# Designing a minibinder against a Nocardia rRNA methyltransferase

A phenylalanine on a helix near the target's N-terminus marks the site, among leucines and methionines that form a nonpolar patch with charged edges. The target is an rRNA adenine N-6-methyltransferase family protein from Nocardia, and the binder has 67 residues. All structures, gains, losses and ties here are computed, not measured.

Target sequence: MLTQREFARKHSGDYGRWSKLTVTHWPWVSMTLGEVVTRSSFHPVPRVDAAVLRLCRRARPLLPDAAEADYRRLVELGFSGLGGSVAASLRREFAAGAVRRACTAAGIADGVPVGHVPPDAWTSLYRMLL

Starting binder: MTPEEIAAKKAELLDLVAQAKKYDPQSPEYHDYFKQILDAYAILTKAMPDGKFDIDKENGGPFFNPK

Predicted starting complex, target first:
């Protein structure tokens, strides 16, 4: 889908940051940055460049459909910010030892901003905690 | 899903696109519609035989309003 360039970047993980929406859907729908279309290609000329936000349903989902509800709750908890880190947020519902092991296995460093955690790390967290 | 339920979900998704286009892409209203569009897209493409739905093509034009 053609959209504002910054919107497409926000939801595709461009520059190593992923929105909650991108992470939430990632096991079933990929969201990737496509072609940038310069604003000069339009009439009237818009204030910003456009880009394709490419949505693609995965032929082989990364998690089973039955996992969707629990995965979504895990992502909501991690993005809540209620402990100042992903690990602190997850400890609200999971044992501290389990959270430490899951974060270590997923490659999630202490104090990393939640939006810098790549989507594949979230699938790893699901598999370790649920 | 039946063919009728698939057609209804397509219409729902395209109506959400039409509503979102009324707002600035940086607005909270646009974000709320985009969230609903993604949820509808996931349901629709799961039910479709080839798992494909091109929002821009089915909308008859781009999602982006370049104003």

Each step mutates the template, meaning the best binder so far.

Step 1. Q: Are proline 25 to isoleucine and glutamine 26 to leucine favourable or unfavourable for binding? A: Neither; the prediction looks neutral. In this binder loop, Ile25 keeps the contact with target Gln4 and adds target Phe7, while Leu26 gives up a hydrogen bond to Gln4. Gain and loss may cancel, and the template stays.

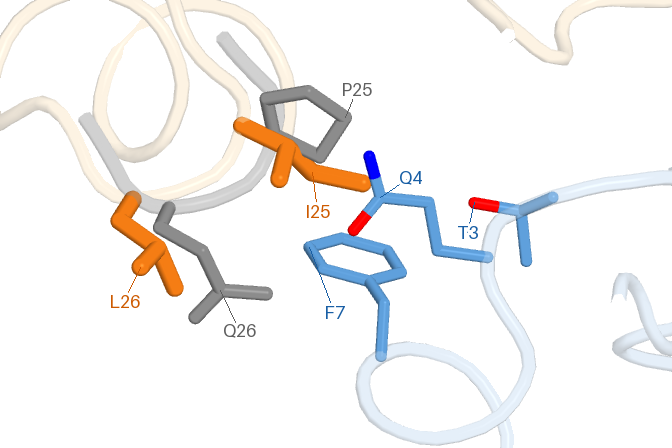
Proline 25 to isoleucine and glutamine 26 to leucine, with old side chains gray, new ones orange, and target Thr3, Gln4 and Phe7 blue. The close-ups each come from a single predicted structure, whose polar contacts are dashed; the description keeps to bonds found in a majority of the models.

Step 2. Q: Do phenylalanine 34 to leucine and aspartate 39 to asparagine undermine what the template does well? A: Yes, predicted binding weakens. On binder helix 2, Phe34 touches target Met1, Phe7, His11, Leu21, Met31 and Leu53; leucine keeps only Phe7 as the pose shifts. Uncharged Asn39 still hydrogen-bonds to target His25 but loses the salt bridge to target Arg72. Either mutation could be responsible.

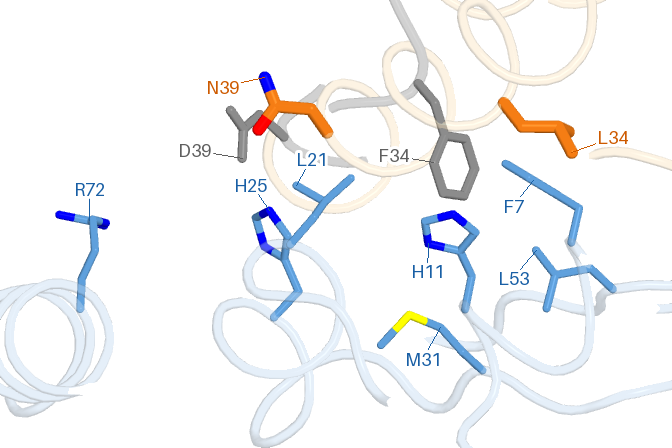
Phenylalanine 34 to leucine and aspartate 39 to asparagine, with target Phe7, His25 and Arg72.

Step 3. Q: Is binding better with threonine 45 to glycine? A: No, it is predicted to be far worse. Thr45 rests against target Arg57, and without it no reliable pose emerges. Glycine removes that side chain and probably loosens helix 2.

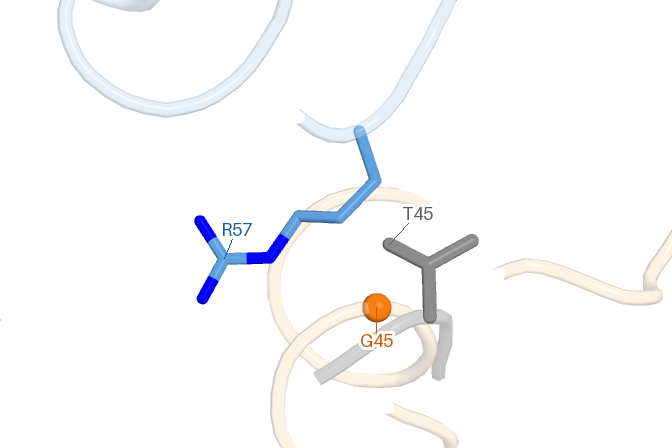
Threonine 45 to glycine, with target Arg57.

Step 4. Q: Are aspartate 39 to asparagine and phenylalanine 64 to leucine favourable or unfavourable? A: Unfavourable, by prediction. The binder's loop residue Phe64 forms a backbone hydrogen bond with target Leu2 and nestles among target Leu2, Thr3, Gln4, Phe42, Pro46 and Ala50. The smaller leucine only grazes Leu2 and Ala50. Asn39 again loses its salt bridge, so the costs cannot be separated.

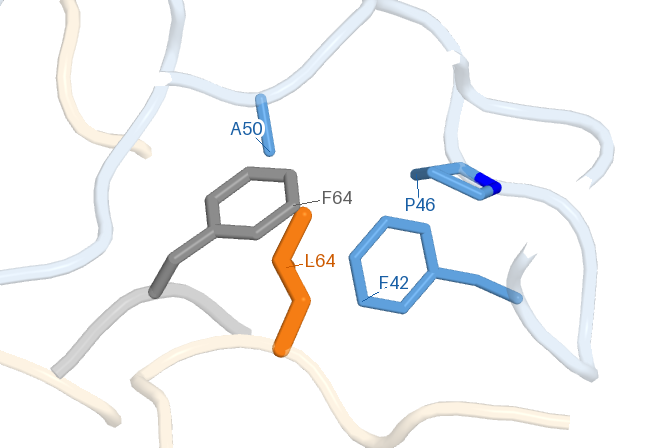
Phenylalanine 64 to leucine, with target Phe42, Pro46 and Ala50, the old binder overlaid on the new pose.

Step 5. Q: Do phenylalanine 34 to glycine and phenylalanine 63 to serine undermine the template? A: Yes, severely, and no dependable complex is predicted. The binder loses both its ring on the nonpolar patch and a loop ring lying against target Met1, plausibly leaving too little hydrophobic surface to bury.

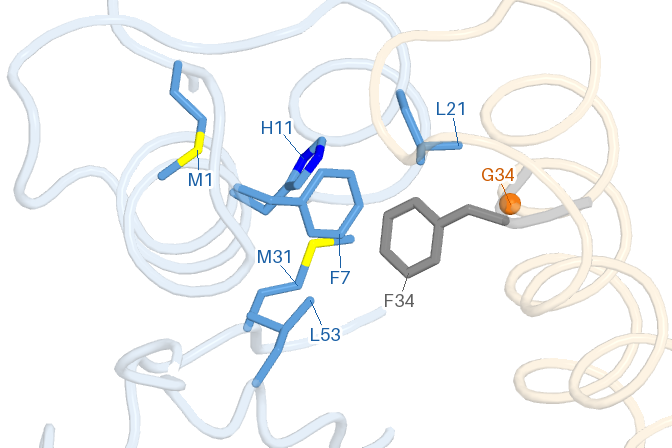
Phenylalanine 34 to glycine, with target Met1, Phe7, Leu21 and Met31.

Step 6. Q: Is binding better with proline 62 to tryptophan and phenylalanine 63 to tryptophan? A: No, it is computed to be worse. Pro62 sits against target Leu2, which Trp62 merely brushes. Position 63 leaves target Met1 to pack and pair backbones with Leu2, while binder Asp56 loses its hydrogen bond there. The bulky rings may rearrange the loop's fit.

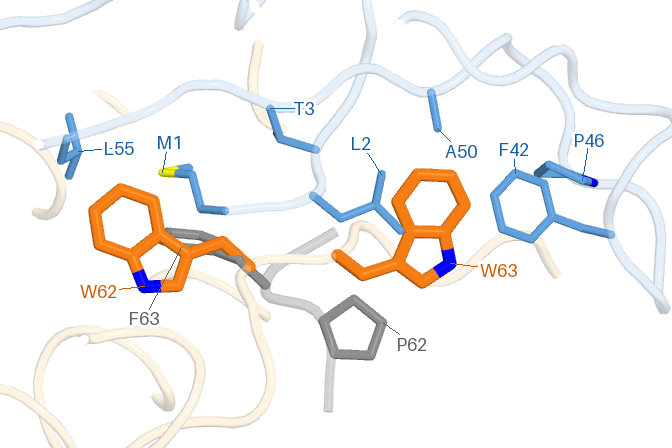
Proline 62 to tryptophan and phenylalanine 63 to tryptophan, with target Met1, Leu2 and Thr3.

Step 7. Q: Are leucine 38 to glutamine and phenylalanine 64 to histidine favourable or unfavourable? A: Strongly unfavourable, with no trustworthy pose predicted. Leu38, on helix 2, contacts target Leu21, His25, Met31 and Leu55, while Phe64 lies by target Phe42. Both replacements bring polar groups to largely nonpolar surfaces, where shedding water is probably costly.

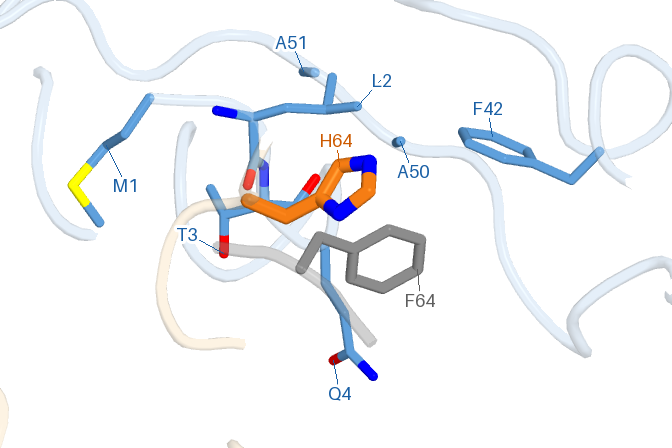
Phenylalanine 64 to histidine, overlaid on the earlier pose, with target Leu2, Phe42 and Ala50.

Step 8. Q: Does lysine 46 to arginine undermine the template? A: No, it improves predicted binding and is carried forward. Near the end of helix 2, lysine forms a salt bridge with target Asp65. Arginine's broader charged group bridges both Asp65 and target Glu68, apparently outweighing the like charge of target Arg57, which both side chains touch.

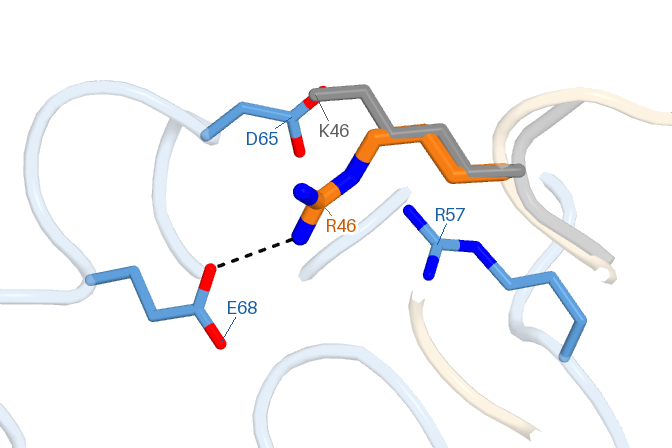
Lysine 46 to arginine, with target Arg57, Asp65 and Glu68.

Step 9. Q: Is binding better with tyrosine 30 to histidine and phenylalanine 34 to tyrosine? A: No, it is modelled as worse. Position 30 still meets target Phe7, but Tyr34 loses target Met31 and Leu53. Its hydroxyl may suit those nonpolar residues poorly, though His30 could also contribute.

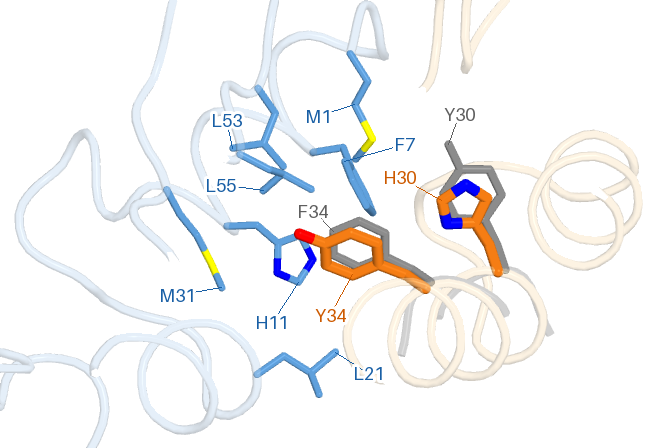
Tyrosine 30 to histidine and phenylalanine 34 to tyrosine, with target Phe7, Met31 and Leu53.

Step 10. Q: Are proline 25 to alanine and phenylalanine 64 to leucine favourable or unfavourable? A: Very unfavourable, by prediction. Ala25 still touches target Gln4. Leu64 retains the backbone hydrogen bond but lacks the ring's packing against target Leu2 and Pro46. A looser fit there, or a floppier loop without proline, could explain the drop.

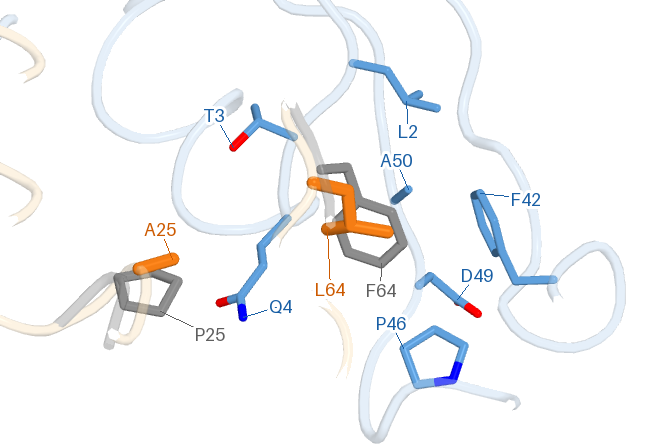
Proline 25 to alanine and phenylalanine 64 to leucine, with target Leu2, Gln4 and Pro46.

Step 11. Q: Do aspartate 39 to isoleucine and aspartate 56 to tyrosine undermine the template? A: Yes, predicted binding falls sharply, and the binder docks differently. Ile39 trades polar bonds to target His25 and Arg72 for contact with target Leu21. On helix 3, position 56 leaves target Met1 and Leu2 for target Arg54. The aspartates may help orient the binder.

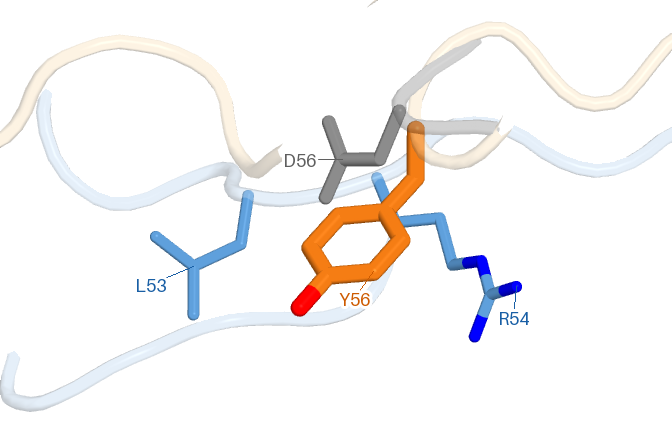
Aspartate 56 to tyrosine, with target Leu53 and Arg54, the old binder overlaid on the new pose.

Step 12. Q: Is binding better with threonine 45 to tyrosine and arginine 46 to histidine? A: No, the prediction is far worse and gives no reliable pose. Shorter, mostly uncharged histidine is unlikely to maintain the salt bridges to target Asp65 and Glu68, and tyrosine may crowd target Arg57 where threonine fits.

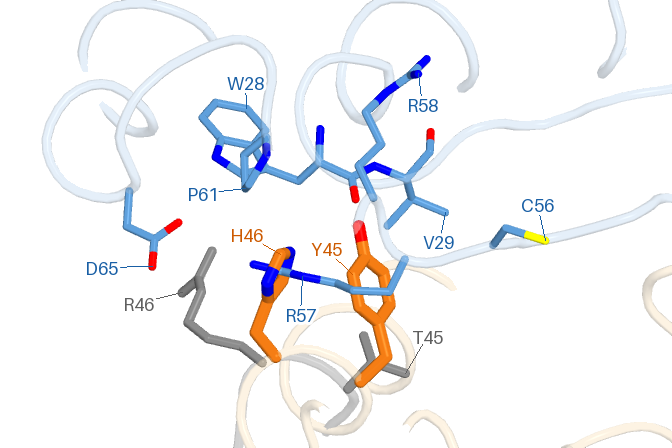
Threonine 45 to tyrosine and arginine 46 to histidine, overlaid on the earlier pose, with target Arg57 and Asp65.

Step 13. Q: Is phenylalanine 63 to tyrosine favourable or unfavourable? A: It is predicted to be strongly unfavourable. Phe63 lies against target Met1 and Thr3, whereas tyrosine only skims target Leu2 and Thr3. Binder Phe64 also loses target Pro46 and Ala50, suggesting that one hydroxyl can unseat the neighbouring ring.

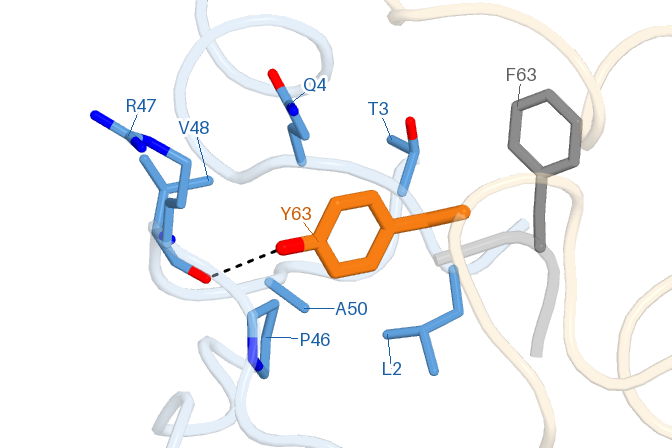
Phenylalanine 63 to tyrosine, with target Leu2, Thr3 and Pro46, the old binder overlaid on the new pose.

Step 14. Q: Do phenylalanine 34 to methionine and lysine 35 to glutamate undermine the template? A: No, they are predicted to build on it, and both are kept. The pose shifts, and Met34 touches just target Thr3 and Phe7. Where Lys35 meets target Leu21, Glu35 reaches target Phe7, hydrogen-bonds to target His11 and forms a salt bridge with target Lys10. Binder Asp24 also pairs with target Arg47. These polar gains may repay the loss of the ring's broad packing.

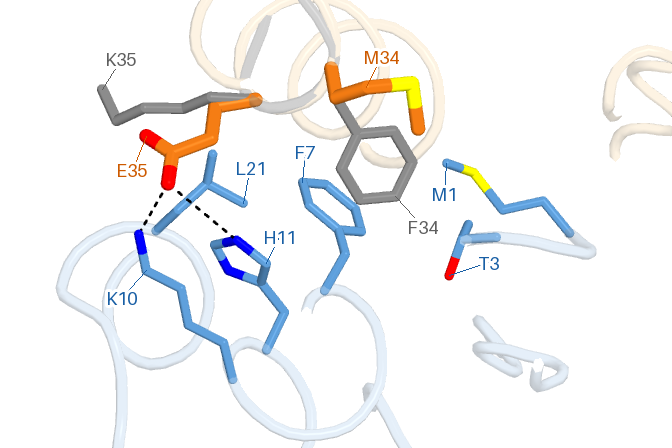
Phenylalanine 34 to methionine and lysine 35 to glutamate, with target Phe7, Lys10 and His11, the old binder overlaid on the new pose.

Step 15. Q: Is binding better with histidine 31 to asparagine and alanine 40 to valine? A: Yes, it is computed to be better, and both helix 2 mutations join the template. Their own contacts do not explain why: position 31 only grazes the target before and after, and position 40 has no lasting contact. Elsewhere, binder Tyr41 gains a hydrogen bond to target Met1's backbone, while binder Glu35 loses its bond to target His11.

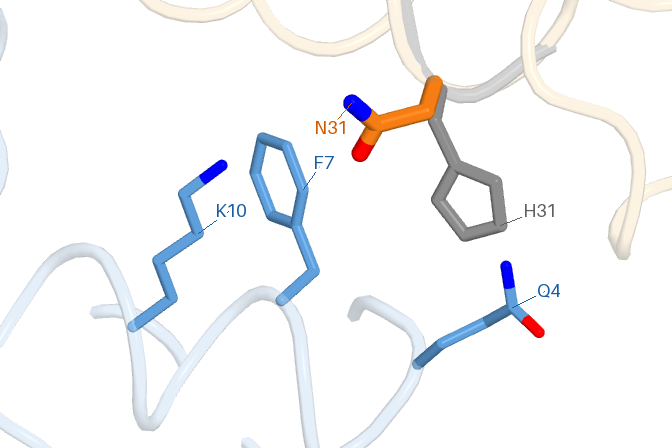
Histidine 31 to asparagine, with target Gln4, Phe7 and Lys10.

Step 16. Q: Are methionine 34 to isoleucine and alanine 42 to glycine favourable or unfavourable? A: Highly unfavourable, with no dependable pose predicted. Met34 meets target Thr3 and Phe7, and Ala42 meets target His25. Branched isoleucine may fit less readily than flexible methionine, while glycine removes a methyl group and may weaken the helix.

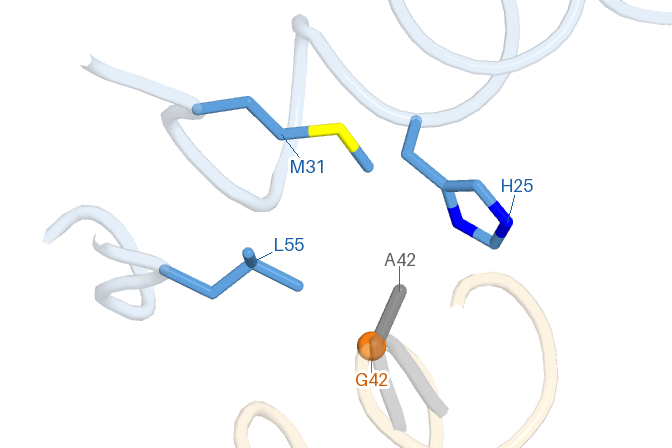
Alanine 42 to glycine, overlaid on the earlier pose, with target His25, Met31 and Leu55.

Step 17. Q: Do alanine 42 to tryptophan and lysine 67 to tyrosine undermine the template? A: Yes, greatly, by prediction. Trp42 spreads beyond target His25 to residues including Leu21, Met31 and Leu55. Terminal Tyr67 lies along target Pro44, Val45 and Pro46, where lysine just brushes Pro44. However, binder Gln26 loses target Gln4 and Arg47, so the added bulk may compromise the fit elsewhere.

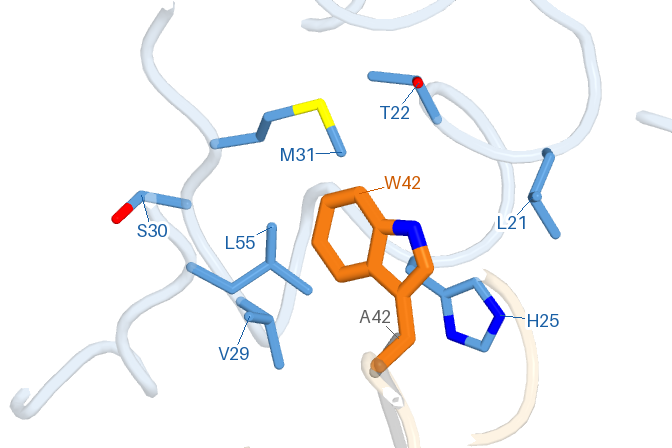
Alanine 42 to tryptophan, with target Leu21, His25, Met31 and Leu55.

Step 18. Q: Is binding better with lysine 67 to glycine? A: No, it is expected to be worse. Gly67 exchanges a faint contact with target Pro44 for a backbone hydrogen bond to target Arg47. The cost may be indirect: binder Tyr41 loses its bond to target Met1, and binder Lys52 leaves target Cys56.

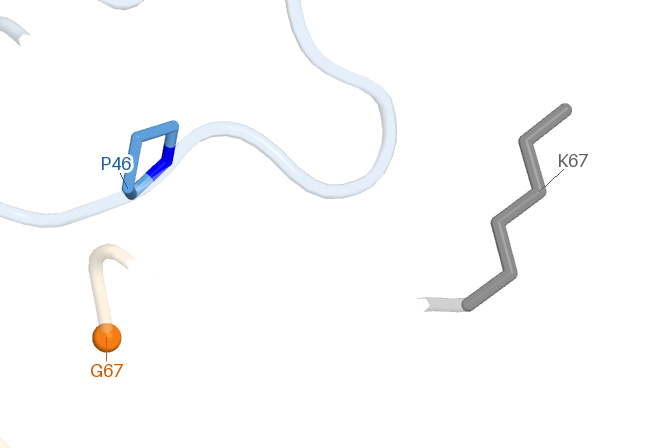
Lysine 67 to glycine, with target Pro46, the old binder overlaid on the new pose.

Step 19. Q: Is aspartate 24 to methionine favourable or unfavourable? A: Unfavourable, by prediction. The salt bridge to target Arg47 becomes a glancing touch, and binder Pro25 and Gln26 lose their hydrogen bonds to target Gln4. The charge pair probably holds this loop in place.

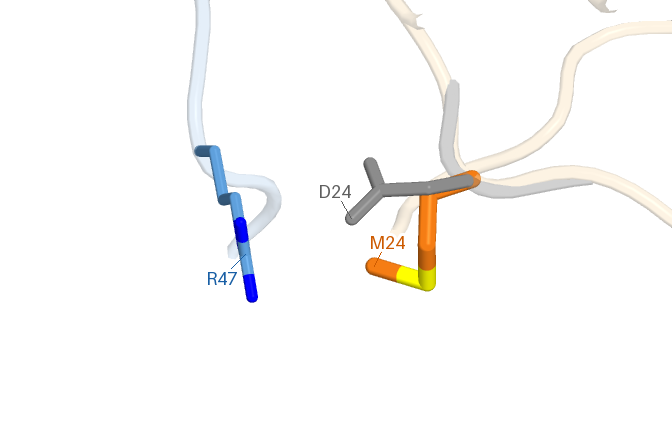
Aspartate 24 to methionine, with target Arg47.

The best design is the template from step 15, predicted to bind far better than the start. It carries histidine 31 to asparagine, phenylalanine 34 to methionine, lysine 35 to glutamate, alanine 40 to valine and lysine 46 to arginine.

Final binder: MTPEEIAAKKAELLDLVAQAKKYDPQSPEYNDYMEQILDVYAILTRAMPDGKFDIDKENGGPFFNPK

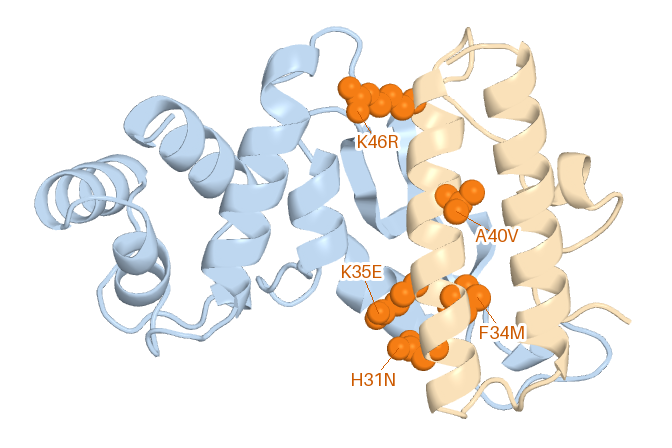
The final complex, with the target pale blue, the binder pale orange and side chains that differ from the start as orange spheres.

The predictions favour a nonpolar centre edged with matched charges. Binder Leu38 covers the patch around target Phe7 and Leu21, supported by binder Met34 and Tyr41, while binder Phe64 sits by target Phe42 and Pro46. At the edges, the binder does best with aspartate at 24 facing target Arg47, arginine at 46 facing target Asp65 and Glu68, and glutamate at 35 facing target Lys10, the last introduced together with Met34.

Single mutations argue for keeping binder Asp24 and Phe63 and against glycine at 45 or 67. Paired mutations warn, less directly, against polar groups at 38 and 64, leucine at 64, glycine or tryptophan at 42, and replacing Asp39. Adding contacts with a larger side chain does not by itself improve predicted binding.